# Designing a nanobody against a heme NO-binding domain protein

A proline set within a helix marks this site on a heme NO-binding domain-containing protein from Cytophagales. Its ring offers a small nonpolar surface among tyrosines and acidic side chains. Every structure and change in binding described here is computed, not measured.

Target: MPVQRQPIPYFTASLFSPSVHGSIFILLKRYVQTQYDHSTWVRLVETSGLGALDFNHKEVYPDAHIYALVGHAAEMTGIPAEKLQEKFGEYLVPDLMYIYGKLVDPAWRTLDMIEHTESVMHKRVRQDHAENRPPVLDVTRVSSQEVQINYVSDRRMGALAVGIVRGLATYFDEADQIVVEPTTSENGEHVQIRVRRI

Starting nanobody: QLQLVESGGGLVQAGGSLRLSCTASGRPFSMGWFRQGPGKEREFVARINVFRGNTYYADSVKGRFTISRDNAKNTLYLQMNSLKSEDTAVYYCAALFGGGRFSRQDSLSWGKGTRVTVSS

The predicted pose of the binder on its target:
């Protein structure tokens, strides 16, 4: 029996977890089909060795499947994997907010949402075993106008986090007021994201 | 492959009304309408922020057109009242699925358009 860790299904499927909820893959499929076509999605899953999978929103899958899909998409398109992660992260936000919108304080804006995400992730990390080292996400509200995010993971998916932050700014109609400044380590495993309101 | 499918265009007499619909295959940040009249460039008509509900209109249609959205059906509507011959155009549904601004046309996804002809 899976342990009930969170009341919100998409939080446990977040890309900051070693187990990714099937809904993320369904959204990735929709993204590829609408930005490209169905045959592109078929080639992507076949090239990634995932062609037998039928992603189900009631299931979880290893986060390695995301890495495989993104890596092969980068090879197929010639677009850097980090850029594809960023675009997909932006794309996810309206669906995530549709699912979680009833749990969001209506007074919150971009910076408040980032803080809320850290609070939920912090509790979740404390509940997981060390054998599956989850990505570490640490968020600090440094002022009313600034949040700093530290993301550490051997999965190198920091650009997805950047995309989600940019998507939140767009969601709150703050895209021209929010500056997102990522700094990525040489091996890609440590990403610092400075998020400022100007 | 199109994320947006329009319907509801047609021939209508001046002073009449028409309702356009646009169904999205994903959840955009914002949706709206542009139109292109004969020999003209594509121009903004109206937009709505999908979740916050704010609406914006071009001056030429304000008070006559109403944009709305059915969140459950993921469907955008444009109610066009008091139609004039200058409203004759192909109407395009547009949506912002990625980050950015609706005012940047190259940031938008587009439908194929639906023709509206207003006869006197």
């Amino acid at each position: 029996m899976p342990v009930q860790r969170q009341p919100i299904p998409y939080f446990t499927a977040s890309l900051f977890s070693p187990s990714v909820h099937g809904s993320i893959f369904i959204l990735l499929k929709r993204y590829v089909q609408t930005q490209y076509d169905h045959s592109t999605w078929v080639r992507l899953v076949e090239t990634s060795g995932l062609g037998a999978l039928d992603f189900n929103h009631k299931e979880v899958y290893p986060d390695a499947h995301i890495y495989a899909l993104v890596g092969h998409a980068a090879e197929m398109t010639g677009i850097p994997a980090e850029k594809l992660q960023e675009k997909f992260g932006e794309y996810l936000v309206p669906d995530l907010m549709y699912i979680y919108g009833k749990l969001v304080d209506p007074a919150w804006r971009t910076l408040d949402m980032i803080e809320h995400t850290e609070s939920v992730m912090h509790k979740r990390v404390r509940q997981d075993h060390a054998e599956n080292r989850p990505p570490v996400l640490d968020v600090t509200r440094v002022s009313s106008q600034e949040v700093q995010i530290n993301y550490v993971s051997d999965r190198r998916m920091g650009a997805l986090a950047v995309g989600i932050v940019r998507g939140l700014a767009t969601y709150f109609d703050e895209a021209d007021q929010i500056v997102v400044e990522p700094t990525t380590s040489e091996n890609g495993e440590h990403v610092q994201i400075r998020v400022r309101r100007i | 492959q199109l994320q947006l499918v329009e319907s509801g265009g047609g021939l209508v007499q001046a002073g009449g009304s028409l309702r356009l619909s646009c169904t999205a295959s994903g959840r955009p940040f914002s949706m709206g309408w542009f139109r292109q009249g004969p020999g003209k460039e594509r121009e903004f008509v109206a937009r709505i922020n999908v979740f916050r509900g704010n609406t914006y209109y071009a001056d030429s249609v304000k008070g006559r057109f109403t944009i709305s959205r059915d969140n459950a059906k993921n469907t955008l509507y444009l109610q066009m009242n008091s139609l004039k011959s200058e409203d004759t155009a192909v109407y395009y549904c547009a949506a912002l699925f990625g980050g950015g601004r609706f005012s940047r046309q190259d940031s938008l996804s587009w439908g194929k358009g639906t023709r509206v002809t207003v006869s006197s």

Residues are numbered sequentially along each chain, not by an antibody scheme. At the start, binder Phe29 and Phe51 both rest against that proline, Pro94, and against target Tyr171. The backbones of binder Gly99 and Gly100 hydrogen-bond to target Glu90 and Thr170, respectively. Each round alters the running best, initially this design.

1. Arg52Glu with Phe97Asn is predicted to render the binder far less potent. Binder Arg52 lies against target Phe172, close to the positive Arg109, while Phe97 only grazes the target. Reversing the charge looks attractive on paper, yet the variant has no reliable pose to explain the loss. The starting design stays.

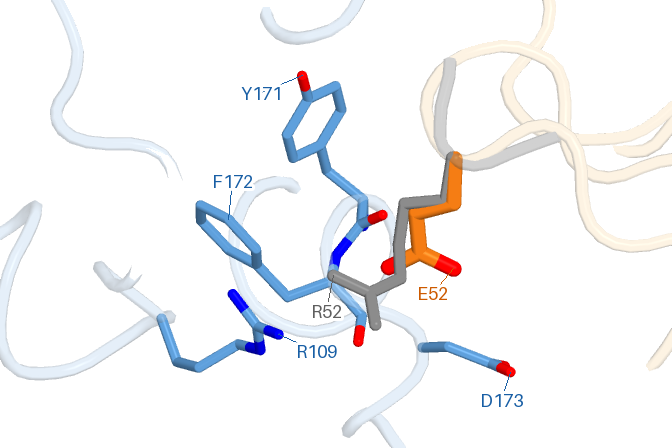
Arg52Glu, laid onto the earlier design's pose, with the old side chain in gray, the new one in orange and target Arg109, Tyr171, Phe172 and Asp173 in blue. In every panel, a dashed line is a polar contact in that particular model; the text follows the consensus of the predictions, so the two can differ.

2. For Phe29Tyr with Gly98Leu, predicted binding improves. Tyr29 keeps the ring's packing and adds hydrogen bonds to the backbone of target Glu90 and Gly167. Leu98 reaches target Lys87, Glu90 and Tyr91, where glycine offered almost nothing, and binder Arg101 gains a salt bridge to target Asp176. Either substitution could be responsible, and both carry forward.

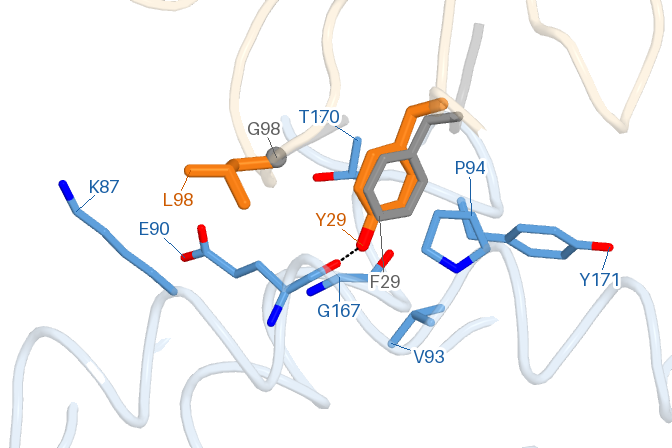
Phe29Tyr and Gly98Leu with target Lys87, Glu90, Pro94, Gly167 and Tyr171.

3. Asn54Ser with Arg101Ser is favorable for predicted binding. Ser54 hydrogen-bonds to target Asp173, which asparagine only brushed. Ser101 trades the salt bridge to target Asp176 for a hydrogen bond, and binder Ser103 adds another. Small hydroxyl side chains may suit this acidic loop, and the pair joins the running best.

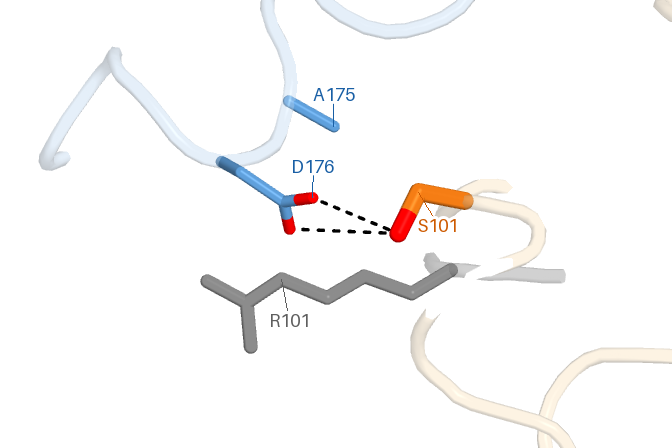
Arg101Ser beside target Ala175 and Asp176.

4. In the modelled complex, the Phe51Tyr and Leu96Ala variant binds far less favorably than the running best. Tyr51 still meets target Pro94 and Tyr171 but loses Tyr98, and Ala96 gives up leucine's contact with target Thr170. Binder Arg27 also shifts from target Pro94, Asp95 and Tyr98 to Tyr91. Lost packing may be the cost, though neither substitution can be singled out. Both are dropped.

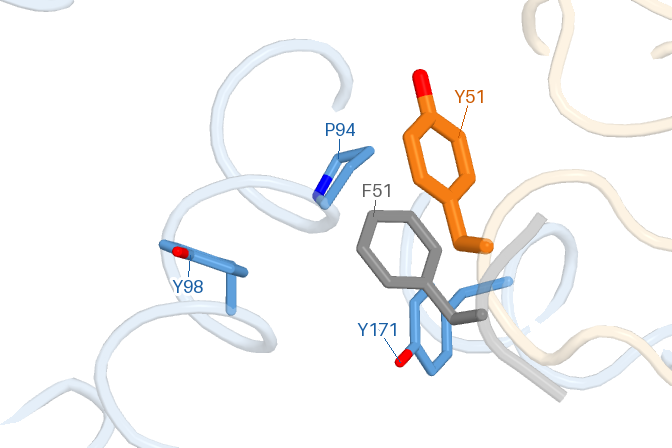
Phe51Tyr with target Pro94, Tyr98 and Tyr171.

5. Tyr29Asn with Leu96Pro greatly destabilizes the predicted complex, leaving no dependable pose. Asparagine removes the ring lying against target Val93, Pro94, Gly167, Thr170 and Tyr171. Proline replaces a leucine that touches target Thr170 and may also strain the binder's backbone. Neither is kept.

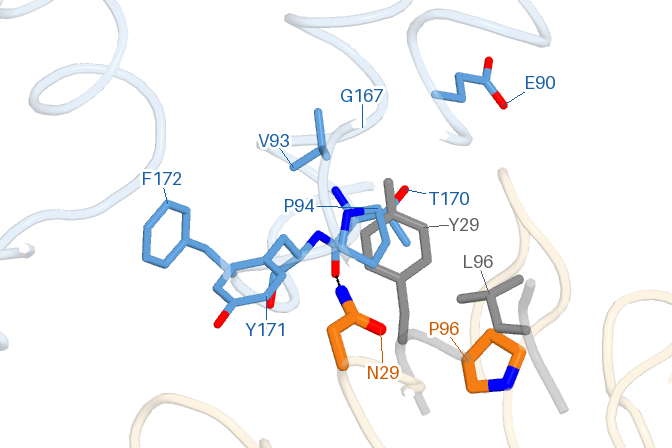
Tyr29Asn and Leu96Pro with target Glu90, Val93, Pro94, Thr170 and Tyr171.

6. Arg47Phe with Arg52Gln is expected to make the binder far less potent. The pair removes Arg47's salt bridge to target Asp173 and replaces the arginine resting on target Phe172. Losing positive charge near an acidic loop could matter, but the variant cannot be placed with confidence. The running best stands.

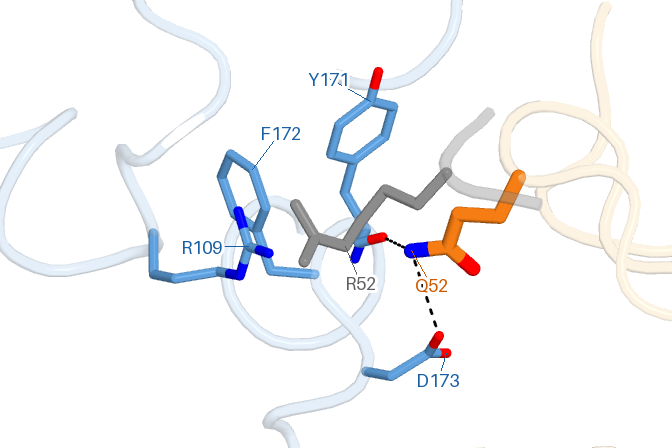
Arg52Gln with target Arg109, Tyr171, Phe172 and Asp173.

7. With Tyr29Ser and Arg52Ser, computed binding worsens sharply, and no trustworthy pose emerges. Serine is probably too short to replace either the ring between target Pro94 and Tyr171 or the long side chain against target Phe172. Both substitutions are discarded.

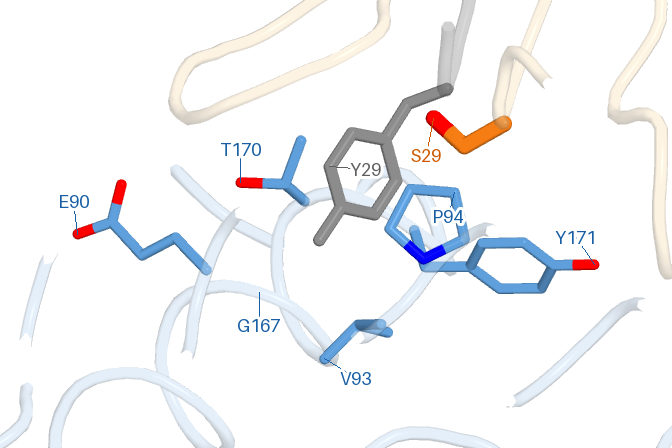
Tyr29Ser with target Glu90, Val93, Pro94, Gly167, Thr170 and Tyr171.

8. Ser30Gly with Arg52Leu is highly unfavorable for predicted binding. Binder Ser30 only skims target Asp173, so suspicion falls on position 52, where a nonpolar side chain alone may not be enough beside target Phe172. Glycine could also loosen the binder's loop, and the pose is too uncertain to decide. Neither carries forward.

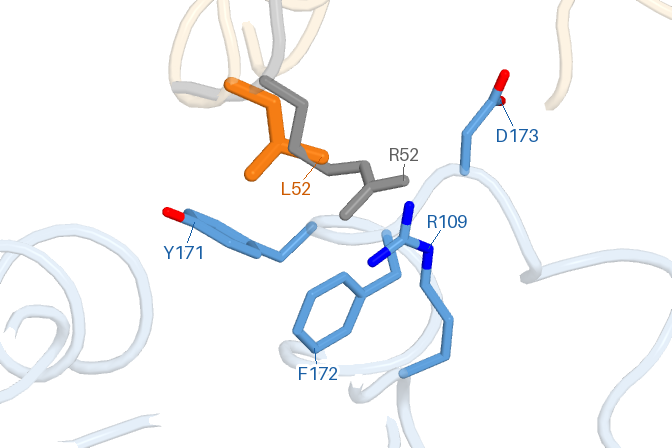
Arg52Leu with target Arg109, Tyr171, Phe172 and Asp173.

9. As modelled, the Arg47Gly and Arg52Asn variant binds far less favorably than the running best. The arginines that meet target Asp173 and Phe172 are again removed together, and again no convincing pose results. At least one of them seems important, and both stay in place.

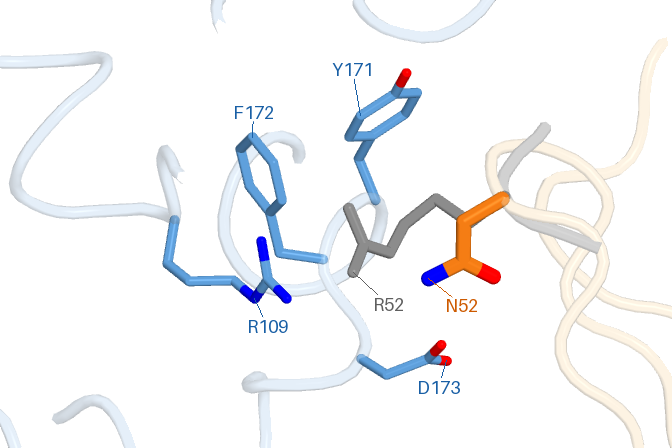
Arg52Asn, laid onto the earlier design's pose, with target Arg109, Tyr171, Phe172 and Asp173.

10. Leu96Tyr with Leu98Tyr strongly destabilizes the computed complex. Binder Tyr96 still touches target Thr170, while the tyrosine at binder position 98 keeps target Glu90 but loses Tyr91. Binder Arg27 slips off target Asp95 and Tyr98, and binder Tyr29 off Val93. The bulkier rings may unsettle the fit, despite a new salt bridge from binder Arg52 to target Asp173. The leucines stay.

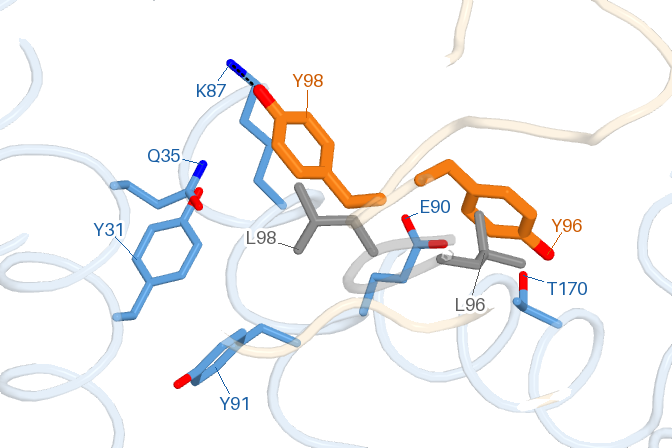
Leu96Tyr and Leu98Tyr with target Tyr31, Gln35, Lys87, Glu90, Tyr91 and Thr170.

11. Ser30Tyr with Phe51Tyr is predicted to make the binder more potent. Tyr30 leans on target Thr170 and hydrogen-bonds to Asp173, which serine hardly reached. Tyr51 keeps target Pro94 and Tyr171 but loses Tyr98, so Tyr30 is the likelier contributor, though it is not tested alone. The gain comes despite binder Arg47 losing its salt bridge, Leu96 its packing and Ser101 its hydrogen bond. This becomes the running best.

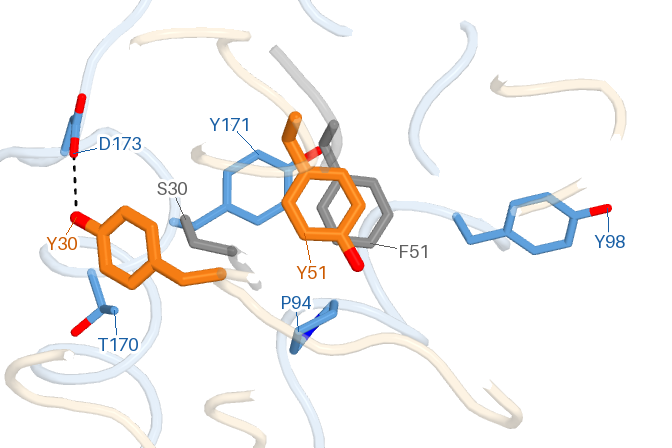
Ser30Tyr and Phe51Tyr with target Pro94, Tyr98, Thr170, Tyr171 and Asp173.

12. For Tyr29Leu with Ser54Lys, predicted binding worsens greatly, and the pose is unresolved. Leucine is hydrophobic but lacks tyrosine's flat ring and the hydroxyl that reaches the backbone of target Glu90. Lysine complements target Asp173 in charge, yet may be too long for the spot where serine bonds to it. Neither is adopted.

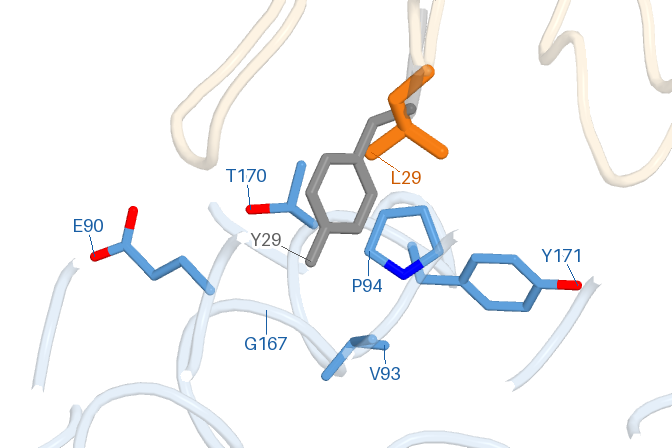
Tyr29Leu with target Glu90, Val93, Pro94, Gly167, Thr170 and Tyr171.

13. Tyr51Phe with Leu98Gly is very unfavorable for modelled binding. Phe51 meets target Pro94 and Tyr171 just as tyrosine does, whereas Gly98 loses target Lys87 and Tyr91 and scarcely reaches Glu90. The missing leucine is the more plausible cause. The running best is unchanged.

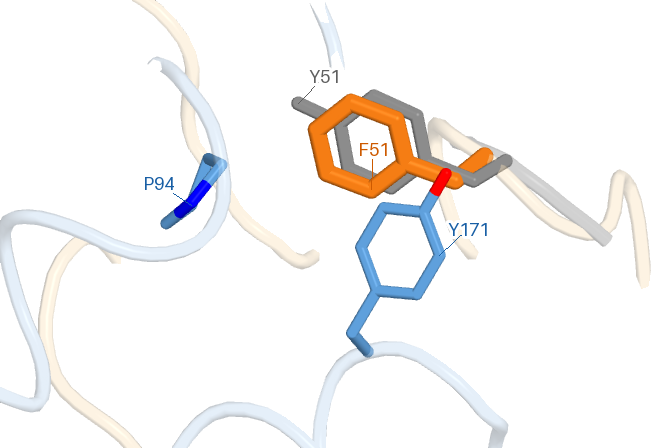
Tyr51Phe beside target Pro94 and Tyr171.

14. In the computed complex, the Tyr29Phe and Phe97Asn variant binds less favorably than the running best. Phe29 retains much of the packing but loses target Val93 and Glu90, including the backbone hydrogen bond. Asn97 remains peripheral, and binder Arg27 loses its salt bridge to target Asp95 while binder Arg47 regains one to Asp173. The hydroxyl probably helps, though its effect is not isolated. Both substitutions are dropped.

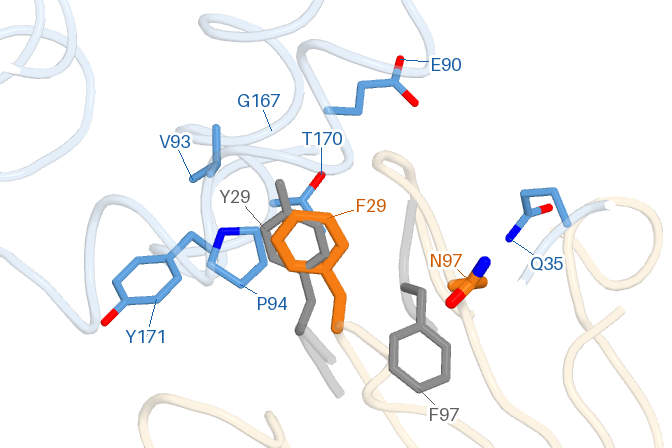
Tyr29Phe and Phe97Asn with target Gln35, Glu90, Val93, Pro94 and Tyr171.

15. Arg27Ser with Gly100Ser destabilizes the predicted complex. Ser27 removes a positive charge near target Arg30, but swaps the salt bridge to target Asp95 for a hydrogen bond and loses target Tyr98. Ser100 lacks glycine's backbone hydrogen bond to target Thr170, perhaps because it cannot take the same shape. Neither is retained.

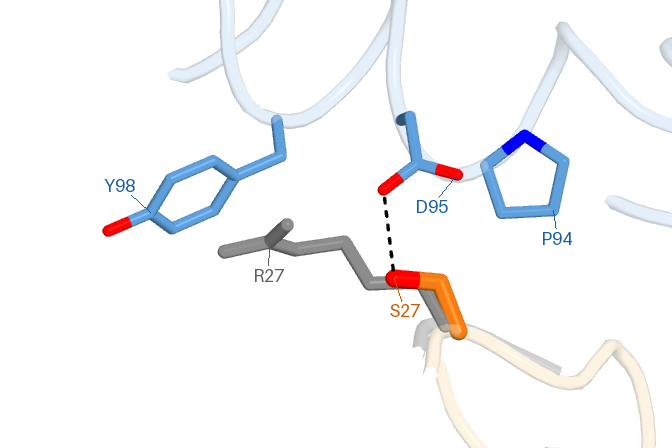
Arg27Ser with target Pro94, Asp95 and Tyr98.

The best design overall comes from round 11 and carries Phe29Tyr, Ser30Tyr, Phe51Tyr, Asn54Ser, Gly98Leu and Arg101Ser. It is predicted to bind far better than the start, with a confidently modelled interface.

Final nanobody: QLQLVESGGGLVQAGGSLRLSCTASGRPYYMGWFRQGPGKEREFVARINVYRGSTYYADSVKGRFTISRDNAKNTLYLQMNSLKSEDTAVYYCAALFLGGSFSRQDSLSWGKGTRVTVSS

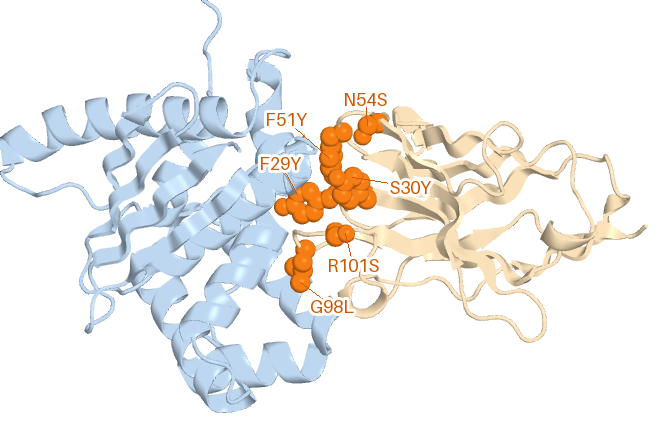
The whole final complex, with the target in pale blue, the binder in pale orange and side chains that differ from the start as orange spheres.

What does this target want from a binder? Every round pairs substitutions, so preferences at single positions are inferences. Against the target's helices, the predictions favor tyrosine at binder position 29, with its ring between target Pro94 and Tyr171 and its hydroxyl at the backbone of Glu90. They also favor leucine at 98 against target Lys87, Glu90 and Tyr91, and arginine at 27 beside target Asp95. Binder position 51 supplies another ring, with no clear choice between phenylalanine and tyrosine, while binder Gly99 and Gly100 provide backbone hydrogen bonds.

Along the target's acidic loop, the predictions favor hydrogen-bond donors for Asp173, such as binder Tyr30 and Ser54, and arginine at 52 against target Phe172. They argue against nonaromatic residues at binder position 29, glycine or tyrosine at 98, and exchanging Leu96 for alanine, proline or tyrosine. They also discourage replacing binder Arg52 merely because a like charge sits nearby: every variant without it is predicted to bind far worse.